# Mutational analysis of an antibody Fv against a Mos1 transposase HTH domain

The starting design was an antibody Fv modelled against the Mos1 transposase HTH domain-containing protein of *Parelaphostrongylus tenuis*, possibly a single domain of it. All structures and binding outcomes were predicted in silico, and none was measured.

Target: MELNREQKRLLMISEYKVGTNAADTVRRINEAWDEGTVGKTAVYDNFKEFKAGNERYRFRRRLL

Starting design: VH: EVQLVQSGGDLVQPGGSLRLSCAVSGFTFSFSLMTWVRQAPGRGLEWVSLIGILGNTFYADSVKGRFTISRDNSKNTLYLQMNSLRVEDTAVYYCARTHVTIGSSEMFDYWGQGTLVTVSS VL: DIQMTQSPSALSASVGDRVTITCQASQDISKFLNWYQQKPGKAPKLLIYDASKLHTGVPSRFSGGGSGTDFTFTISSLQPEDIATYYCHQVFGEQTTFGQGTKVELK

Folding the sequences together gives this model.
Amino acid sequence: MELNREQKRLLMISEYKVGTNAADTVRRINEAWDEGTVGKTAVYDNFKEFKAGNERYRFRRRLL
Amino acid sequence: EVQLVQSGGDLVQPGGSLRLSCAVSGFTFSFSLMTWVRQAPGRGLEWVSLIGILGNTFYADSVKGRFTISRDNSKNTLYLQMNSLRVEDTAVYYCARTHVTIGSSEMFDYWGQGTLVTVSS
Amino acid sequence: DIQMTQSPSALSASVGDRVTITCQASQDISKFLNWYQQKPGKAPKLLIYDASKLHTGVPSRFSGGGSGTDFTFTISSLQPEDIATYYCHQVFGEQTTFGQGTKVELK
């Protein structure tokens, strides 16, 4: 079953919100689905966007 | 139609164990964060546990080390394993879908019917 | 932990009345507050998220407002089917917490 763009983005933000780093997020998504489901560039770019957007994430806030 | 159908509630003695189940249909379970919320008789709501899409888990301080949340995506089923049960764990336990978006509150937008767990001598 | 205090604990009102419930957080939680309705013997139902946004299918007589520490929930014209207990719910802290609930009854 192939994931659409919105589903991939949901996976990325759910991992970001709980404090998973970008590299582990790539690995965890591709292990759970199929290899190549998300690329490194897409995950790093989304994480950069989430960080730059100053998102209020309860777990990330505590770490900073 | 979204359904969260719960089972596994029972009467158990203090120190006992019980596993609750929440069978899901009507949405893509594998893409949902899931939560347990409990309500002691005549009292308010208390968050218990959350499991992420990829299996990371979080617990209320009152249940850490005693309860384990898990999921089986092949069966569309959420579980709560409760060990070392205490009288104060007596409650109706609800499962709920946790909806997450960028910049918004996490929200519990679909709920199961609840199952009663009674811990008493 | 972030404590959520609802006021009042209970109220009685007539059909057609405006009902207001308040919720106060022990610290600034921005807009990360939801409202739930729970009827006797049933699971809670999400009404409001992000302090003021109506969840899909929720009647427009329900509204919410506020930010920071002080929040309000309003039913503009109480209907018989609105008899329930209402809970605020903060999702700002790692330990998400509910208010103690406000029971709304008919006069």

Numbering is sequential along each chain, and residues without a heavy-chain or light-chain label belong to the target. Heavy-chain Phe31 lay against Leu3, Gln7, Leu11 and Trp33. In CDR-H2, heavy-chain Ile53 met Leu11, and heavy-chain Leu54 met Glu15, Arg28 and Ile29. CDR-H3 reached Ile13, Lys17, Phe50 and Glu55, while the light chain rested on Arg56 and Phe59. Each design was built on, and compared with, the best so far, termed the working design.

## 1. Heavy-chain V100P/G103N

With V100P/G103N in CDR-H3, predicted binding was reduced. Heavy-chain Val100 had packed against Lys17, and the backbone of heavy-chain Gly103 had hydrogen-bonded to Glu55. Both mutations restrict backbone freedom and may have distorted the loop, but no reliable pose emerged to show this.

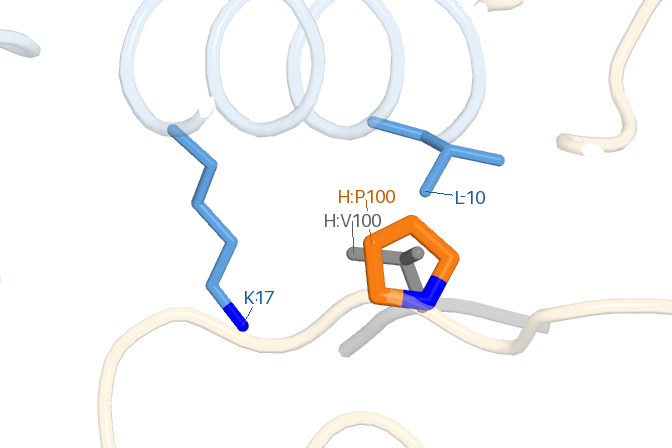
Heavy-chain V100P near Leu10 and Lys17, with the old side chain gray, the new one orange and target residues blue. Dashes in these pictures mark polar contacts in a single prediction; the text follows the consensus of the predictions, so the two can differ.

## 2. Light-chain V91A/F92P

V91A/F92P in CDR-L3 left predicted binding essentially unchanged. The pose shifted, and light-chain Pro92 and Phe32 lay against Tyr57, whereas both positions had previously met Arg56. Light-chain position 91 remained marginal. One set of contacts apparently replaced another, and the starting design was retained.

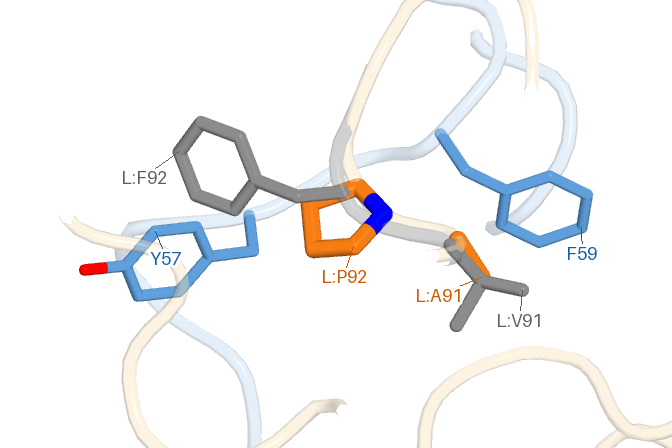
Light-chain V91A/F92P near Tyr57 and Phe59, with the old binder laid onto the new pose.

## 3. Heavy-chain T101Y and light-chain F92E

The design combining T101Y and F92E ranked lower, with no dependable pose. Heavy-chain Thr101 had formed a backbone hydrogen bond to Lys17, and light-chain Phe92 had rested on Arg56. Glutamate might suit that basic stretch, but any benefit could have been outweighed by losing the ring or crowding CDR-H3.

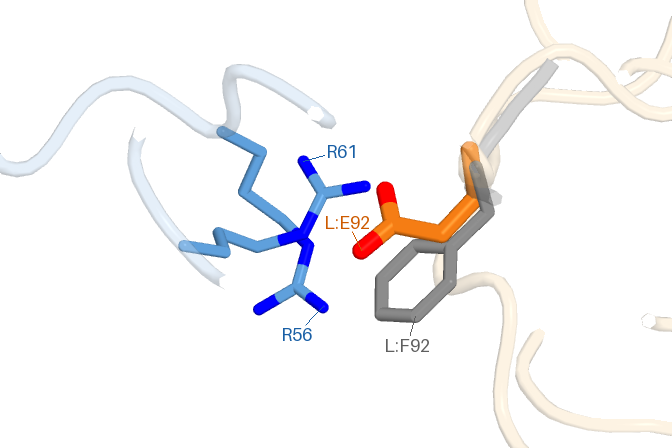
Light-chain F92E near Arg56 and Arg61, with the variant laid onto the earlier pose.

## 4. Heavy-chain S32A and light-chain T96L

S32A with T96L made little difference to predicted binding and was not kept. Heavy-chain position 32 had no stable contact in either form, and light-chain Leu96 lost the threonine's faint touch on Arg58. Both sites appeared peripheral, although heavy-chain Leu54 gained contact with Trp33.

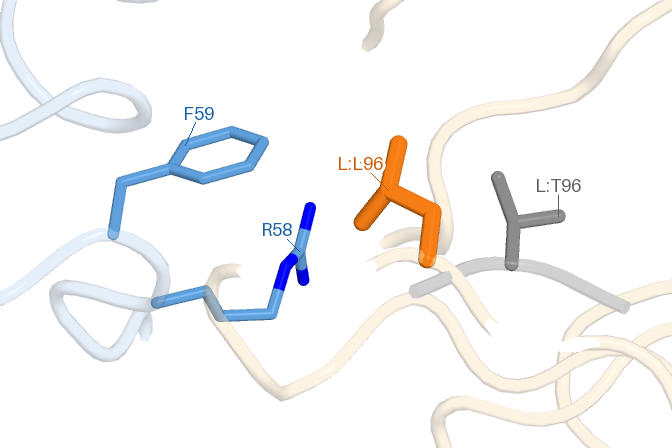
Light-chain T96L near Arg58 and Phe59.

## 5. Heavy-chain L50F and light-chain G93R

After L50F and G93R, the design ranked about level with the starting design, which stayed in place. Both original residues had only grazed Arg58. Heavy-chain Phe50 now packed against Val18, but light-chain Arg93 approached the like-charged Arg61, and packing on Lys17 and Arg56 was lost. Gains and losses may have cancelled.

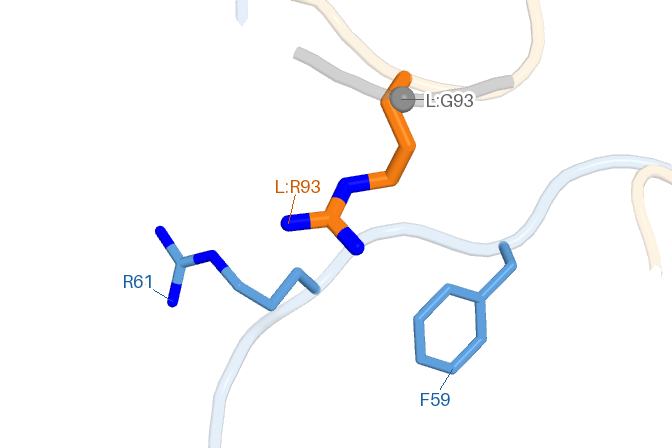
Light-chain G93R near Phe59 and Arg61, with the old binder laid onto the new pose.

## 6. Heavy-chain N56K and light-chain F32K

N56K with F32K came out far ahead in the prediction and became the working design. Heavy-chain Asn56 had brushed Glu15, Val18, Thr20 and Arg28, whereas the lysine laid its long side chain against Val18. Light-chain Lys32 gave up the phenylalanine's packing on Arg56 and only skimmed Asn54.

The pose also moved. Heavy-chain Leu50 gained Lys17 and Val18, and the backbone of heavy-chain Ile53 hydrogen-bonded to Ser14, while heavy-chain Phe31 left Leu3 and Trp33. Closer seating of CDR-H2 on the first helix plausibly explained the gain, which could not be assigned to either mutation alone.

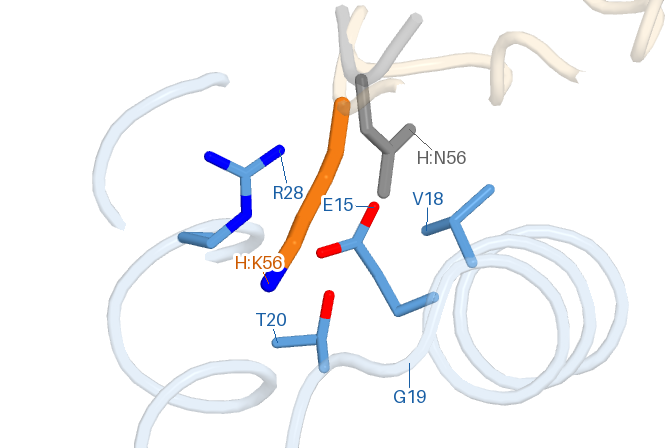
Heavy-chain N56K near Glu15, Val18, Gly19, Thr20 and Arg28.

## 7. Heavy-chain I53Q/F58M

I53Q/F58M produced a poorer predicted binder. Heavy-chain Gln53 kept Leu11 but lost the isoleucine's packing and backbone hydrogen bond at Ser14. Heavy-chain Met58 engaged Val18 more fully than phenylalanine had, yet heavy-chain Phe31 withdrew from Gln7, Leu10 and Leu11. A polar amide may have fitted this largely apolar helix face badly.

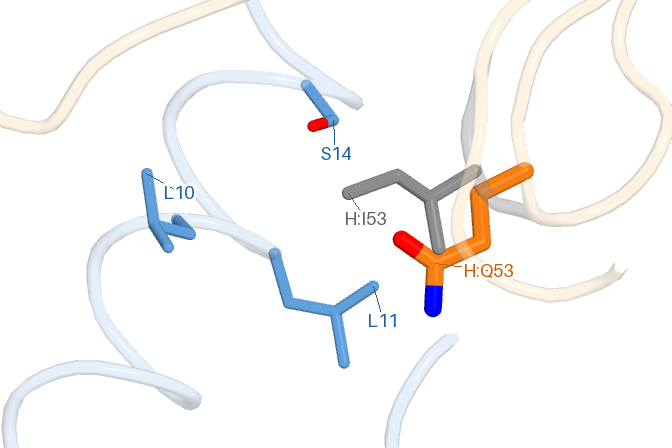
Heavy-chain I53Q near Leu10, Leu11 and Ser14.

## 8. Heavy-chain I53H and light-chain F92N

With I53H and F92N, predicted affinity decreased sharply, and the complex could not be placed with confidence. Heavy-chain Ile53 had covered Leu11 and Ser14, and light-chain Phe92 had lain against Asn54. Both hydrophobic side chains became polar, so either could have been responsible.

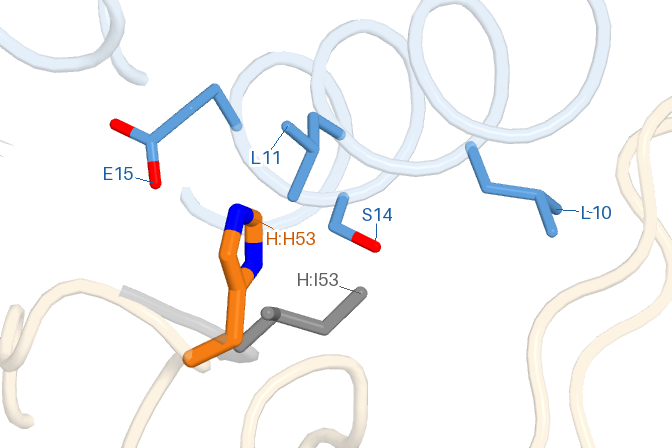
Heavy-chain I53H near Leu10, Leu11, Ser14 and Glu15.

## 9. Heavy-chain L50Y/V100I

L50Y/V100I ranked below the working design. Heavy-chain Leu50 had spanned Lys17 and Val18, but tyrosine retained only Lys17. Heavy-chain Ile100 met Ile13 just as valine had. The lost Val18 contact suggested that the larger ring fitted less well, although the mutations were not separated.

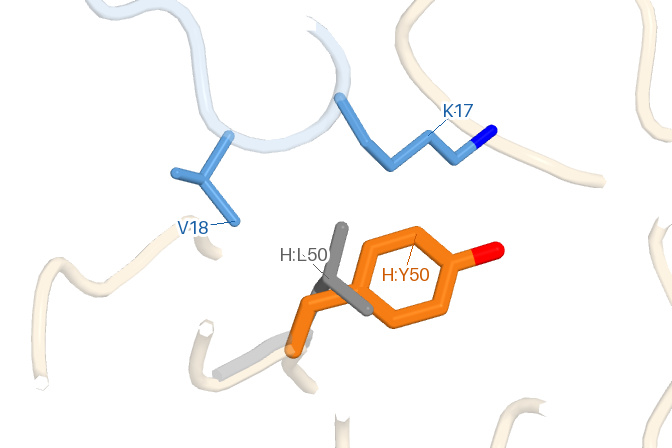
Heavy-chain L50Y near Lys17 and Val18.

## 10. Heavy-chain I102H

I102H alone greatly reduced predicted binding. In the working design, heavy-chain Ile102 packed against Glu6, Arg9 and Leu10. Histidine kept the backbone hydrogen bond to Arg9 and added a hydrogen bond to Glu6, but lost the packing on Arg9 and Leu10. The new polar bond apparently could not replace that apolar contact.

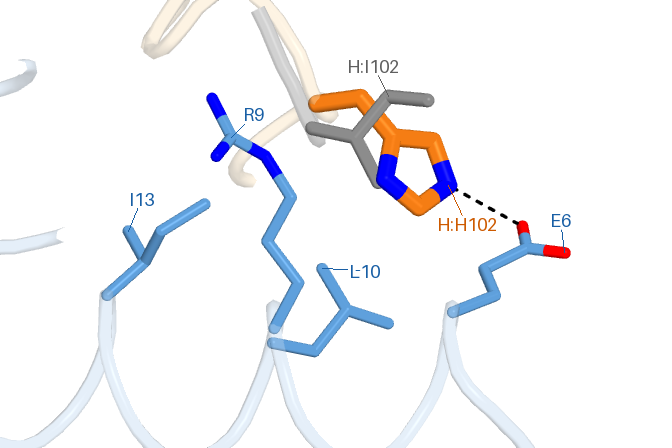
Heavy-chain I102H near Glu6, Arg9, Leu10 and Ile13.

## 11. Heavy-chain I53V and light-chain F92Y

The I53V and F92Y design came out behind in the prediction. Heavy-chain Val53, one carbon shorter, scarcely reached Leu11 and Ser14 and lacked the backbone hydrogen bond. Light-chain Tyr92 hydrogen-bonded to Arg56, where phenylalanine had met Asn54. As the pose shifted, heavy-chain Leu33 lost Ser14 and heavy-chain Leu50 lost Lys17 and Val18, which probably outweighed the new bonds.

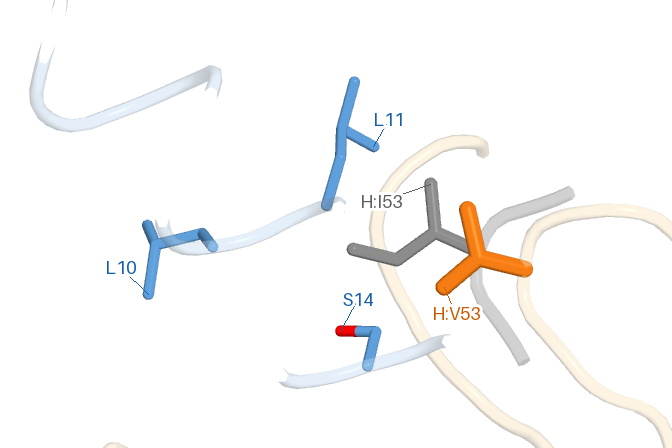
Heavy-chain I53V near Leu10, Leu11 and Ser14.

## 12. Heavy-chain T101M

Predicted affinity decreased with T101M. Heavy-chain Thr101 had only lightly touched Leu10 and Ile13, and methionine found no stable partner. However, the pose changed, and neighbouring heavy-chain Ile102 lost Glu6, Leu10 and its backbone bond to Arg9. The small, branched threonine may therefore have mattered by shaping the loop.

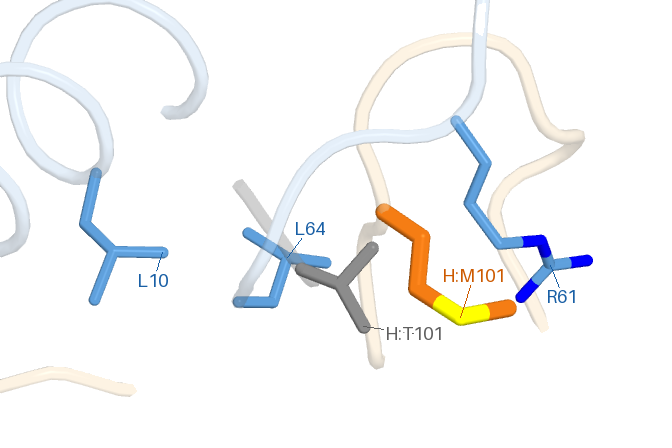
Heavy-chain T101M, shown with Leu10, Arg61 and Leu64.

## 13. Heavy-chain L54K/T101M

L54K/T101M was a much poorer predicted binder and yielded no trustworthy pose. Heavy-chain Leu54 had nestled among Leu11, Glu15, Arg28 and Ile29. Because T101M alone had cost less, the lysine probably added to the penalty, perhaps by placing a charge in a partly apolar pocket beside Arg28.

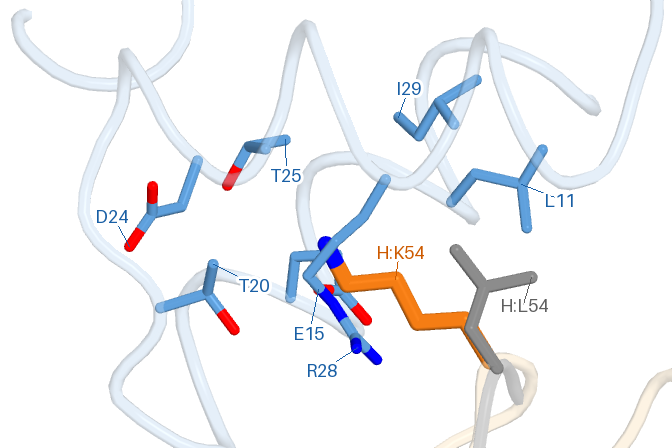
Heavy-chain L54K near Leu11, Glu15, Arg28 and Ile29, with the variant laid onto the earlier pose.

## 14. Heavy-chain F31L/T101L

With F31L/T101L, the design ranked lower. Heavy-chain Leu31 kept Gln7 and Leu11 but exchanged Leu10 for Leu3 and Trp33, and heavy-chain Leu101 had no lasting contact. The pose drifted towards the starting arrangement, with heavy-chain Leu33 and Leu50 losing their hold on Ser14, Lys17 and Val18. Given design 12, the threonine's removal may have contributed.

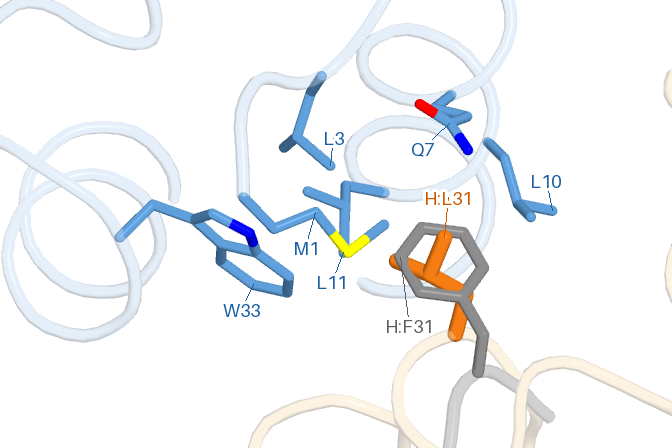
Heavy-chain F31L near Leu3, Gln7, Leu10, Leu11 and Trp33.

## 15. Heavy-chain I102L and light-chain K32F

Combining I102L with the reversion K32F reduced predicted binding. Heavy-chain Leu102 lay against Phe50 instead of Glu6, Arg9 and Leu10, and light-chain Phe32 returned to Arg56. Packing on Ser14, Lys17 and Val18 by heavy-chain Leu33 and Leu50 again disappeared. Either the altered branching or the restored ring could have favoured this start-like pose.

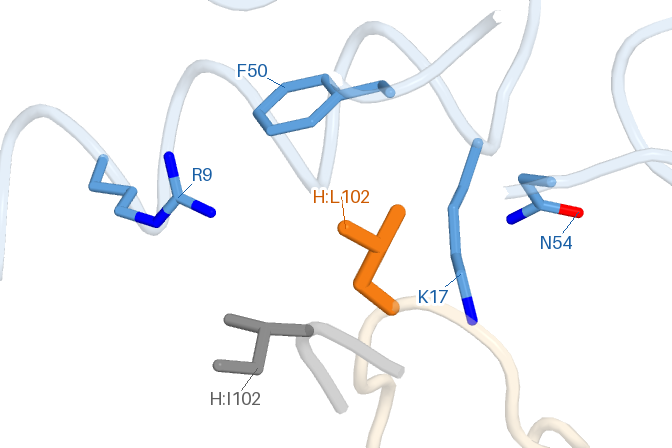
Heavy-chain I102L, shown with Arg9, Lys17, Phe50 and Asn54, with the old binder laid onto the new pose.

## 16. Heavy-chain S104T and light-chain D28Y

S104T with D28Y improved predicted binding, and both were carried into the working design. Heavy-chain Ser104 had merely brushed Arg9, Ile13 and Phe50, whereas threonine, with its extra methyl group, packed against Phe50. In CDR-L1, light-chain Tyr28 reached Tyr57, where aspartate had made no stable contact. Heavy-chain Phe31 and Leu54 also gained Trp33. Added packing at the interface edge probably helped, though each mutation's share was unresolved.

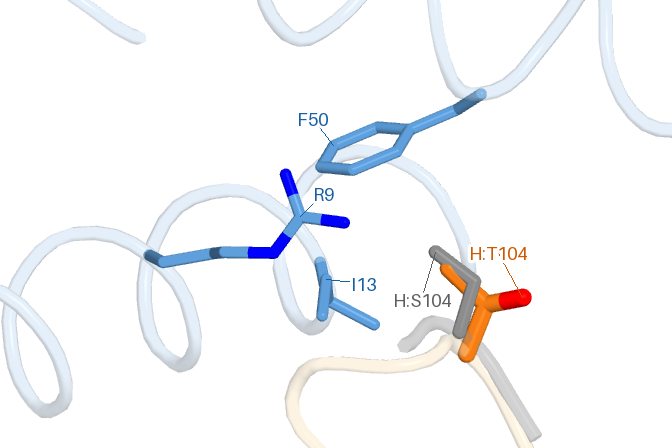
Heavy-chain S104T near Arg9, Ile13 and Phe50.

## 17. Heavy-chain F58K

F58K alone increased predicted affinity and was retained. Heavy-chain Phe58 had made only glancing contact with Lys17 and Val18. Lysine packed against Val18 and hydrogen-bonded to the backbone of Lys17. Carbonyls at the end of a helix often lack partners, so a flexible donor plausibly suited this site better than a ring.

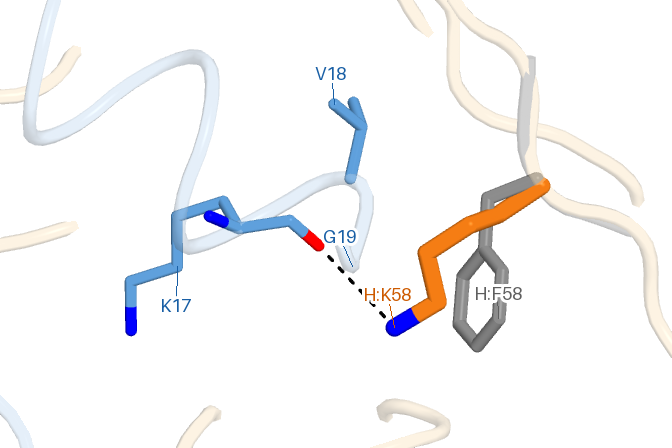
Heavy-chain F58K near Lys17, Val18 and Gly19.

## The final design and the target's preferences

Design 17 was the best overall, ranking far above the start with a confidently predicted interface. It carried heavy-chain N56K/F58K/S104T and light-chain D28Y/F32K.

Final design: VH: EVQLVQSGGDLVQPGGSLRLSCAVSGFTFSFSLMTWVRQAPGRGLEWVSLIGILGKTKYADSVKGRFTISRDNSKNTLYLQMNSLRVEDTAVYYCARTHVTIGTSEMFDYWGQGTLVTVSS VL: DIQMTQSPSALSASVGDRVTITCQASQYISKKLNWYQQKPGKAPKLLIYDASKLHTGVPSRFSGGGSGTDFTFTISSLQPEDIATYYCHQVFGEQTTFGQGTKVELK

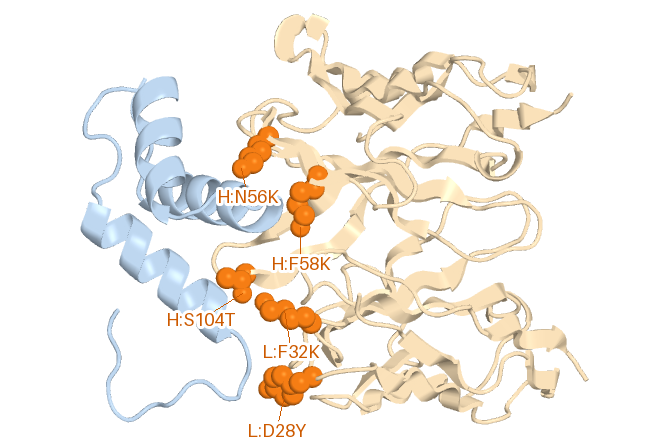
The final complex, with the target pale blue, the binder pale orange and side chains differing from the start as orange spheres.

The predictions favoured a heavy chain seated along the target's first helix, from Glu6 to Val18. Its core was hydrophobic: heavy-chain Phe31 on Gln7, Leu10 and Leu11, heavy-chain Ile53 on Leu11 and Ser14, heavy-chain Leu54 between Leu11 and Ile29, and heavy-chain Ile102 on Glu6, Arg9 and Leu10. Heavy-chain Leu33, Leu50 and Val100 extended this packing, and heavy-chain Glu106 formed a salt bridge with Lys17.

At the edges, the predictions favoured lysines at heavy-chain positions 56 and 58 beside Val18, and threonine at heavy-chain position 104 against Phe50. Light-chain Lys32 and Tyr28 also accompanied gains, but only F58K was shown to help on its own, and the Tyr57 contact was not among the final design's main contacts.

The predictions disfavoured polar or charged replacements at heavy-chain positions 53, 54 and 102, and larger side chains at heavy-chain position 101. Even conservative changes in the core appeared in poorer designs, though always with a second mutation. New hydrogen bonds were not enough when packing on the first helix was lost.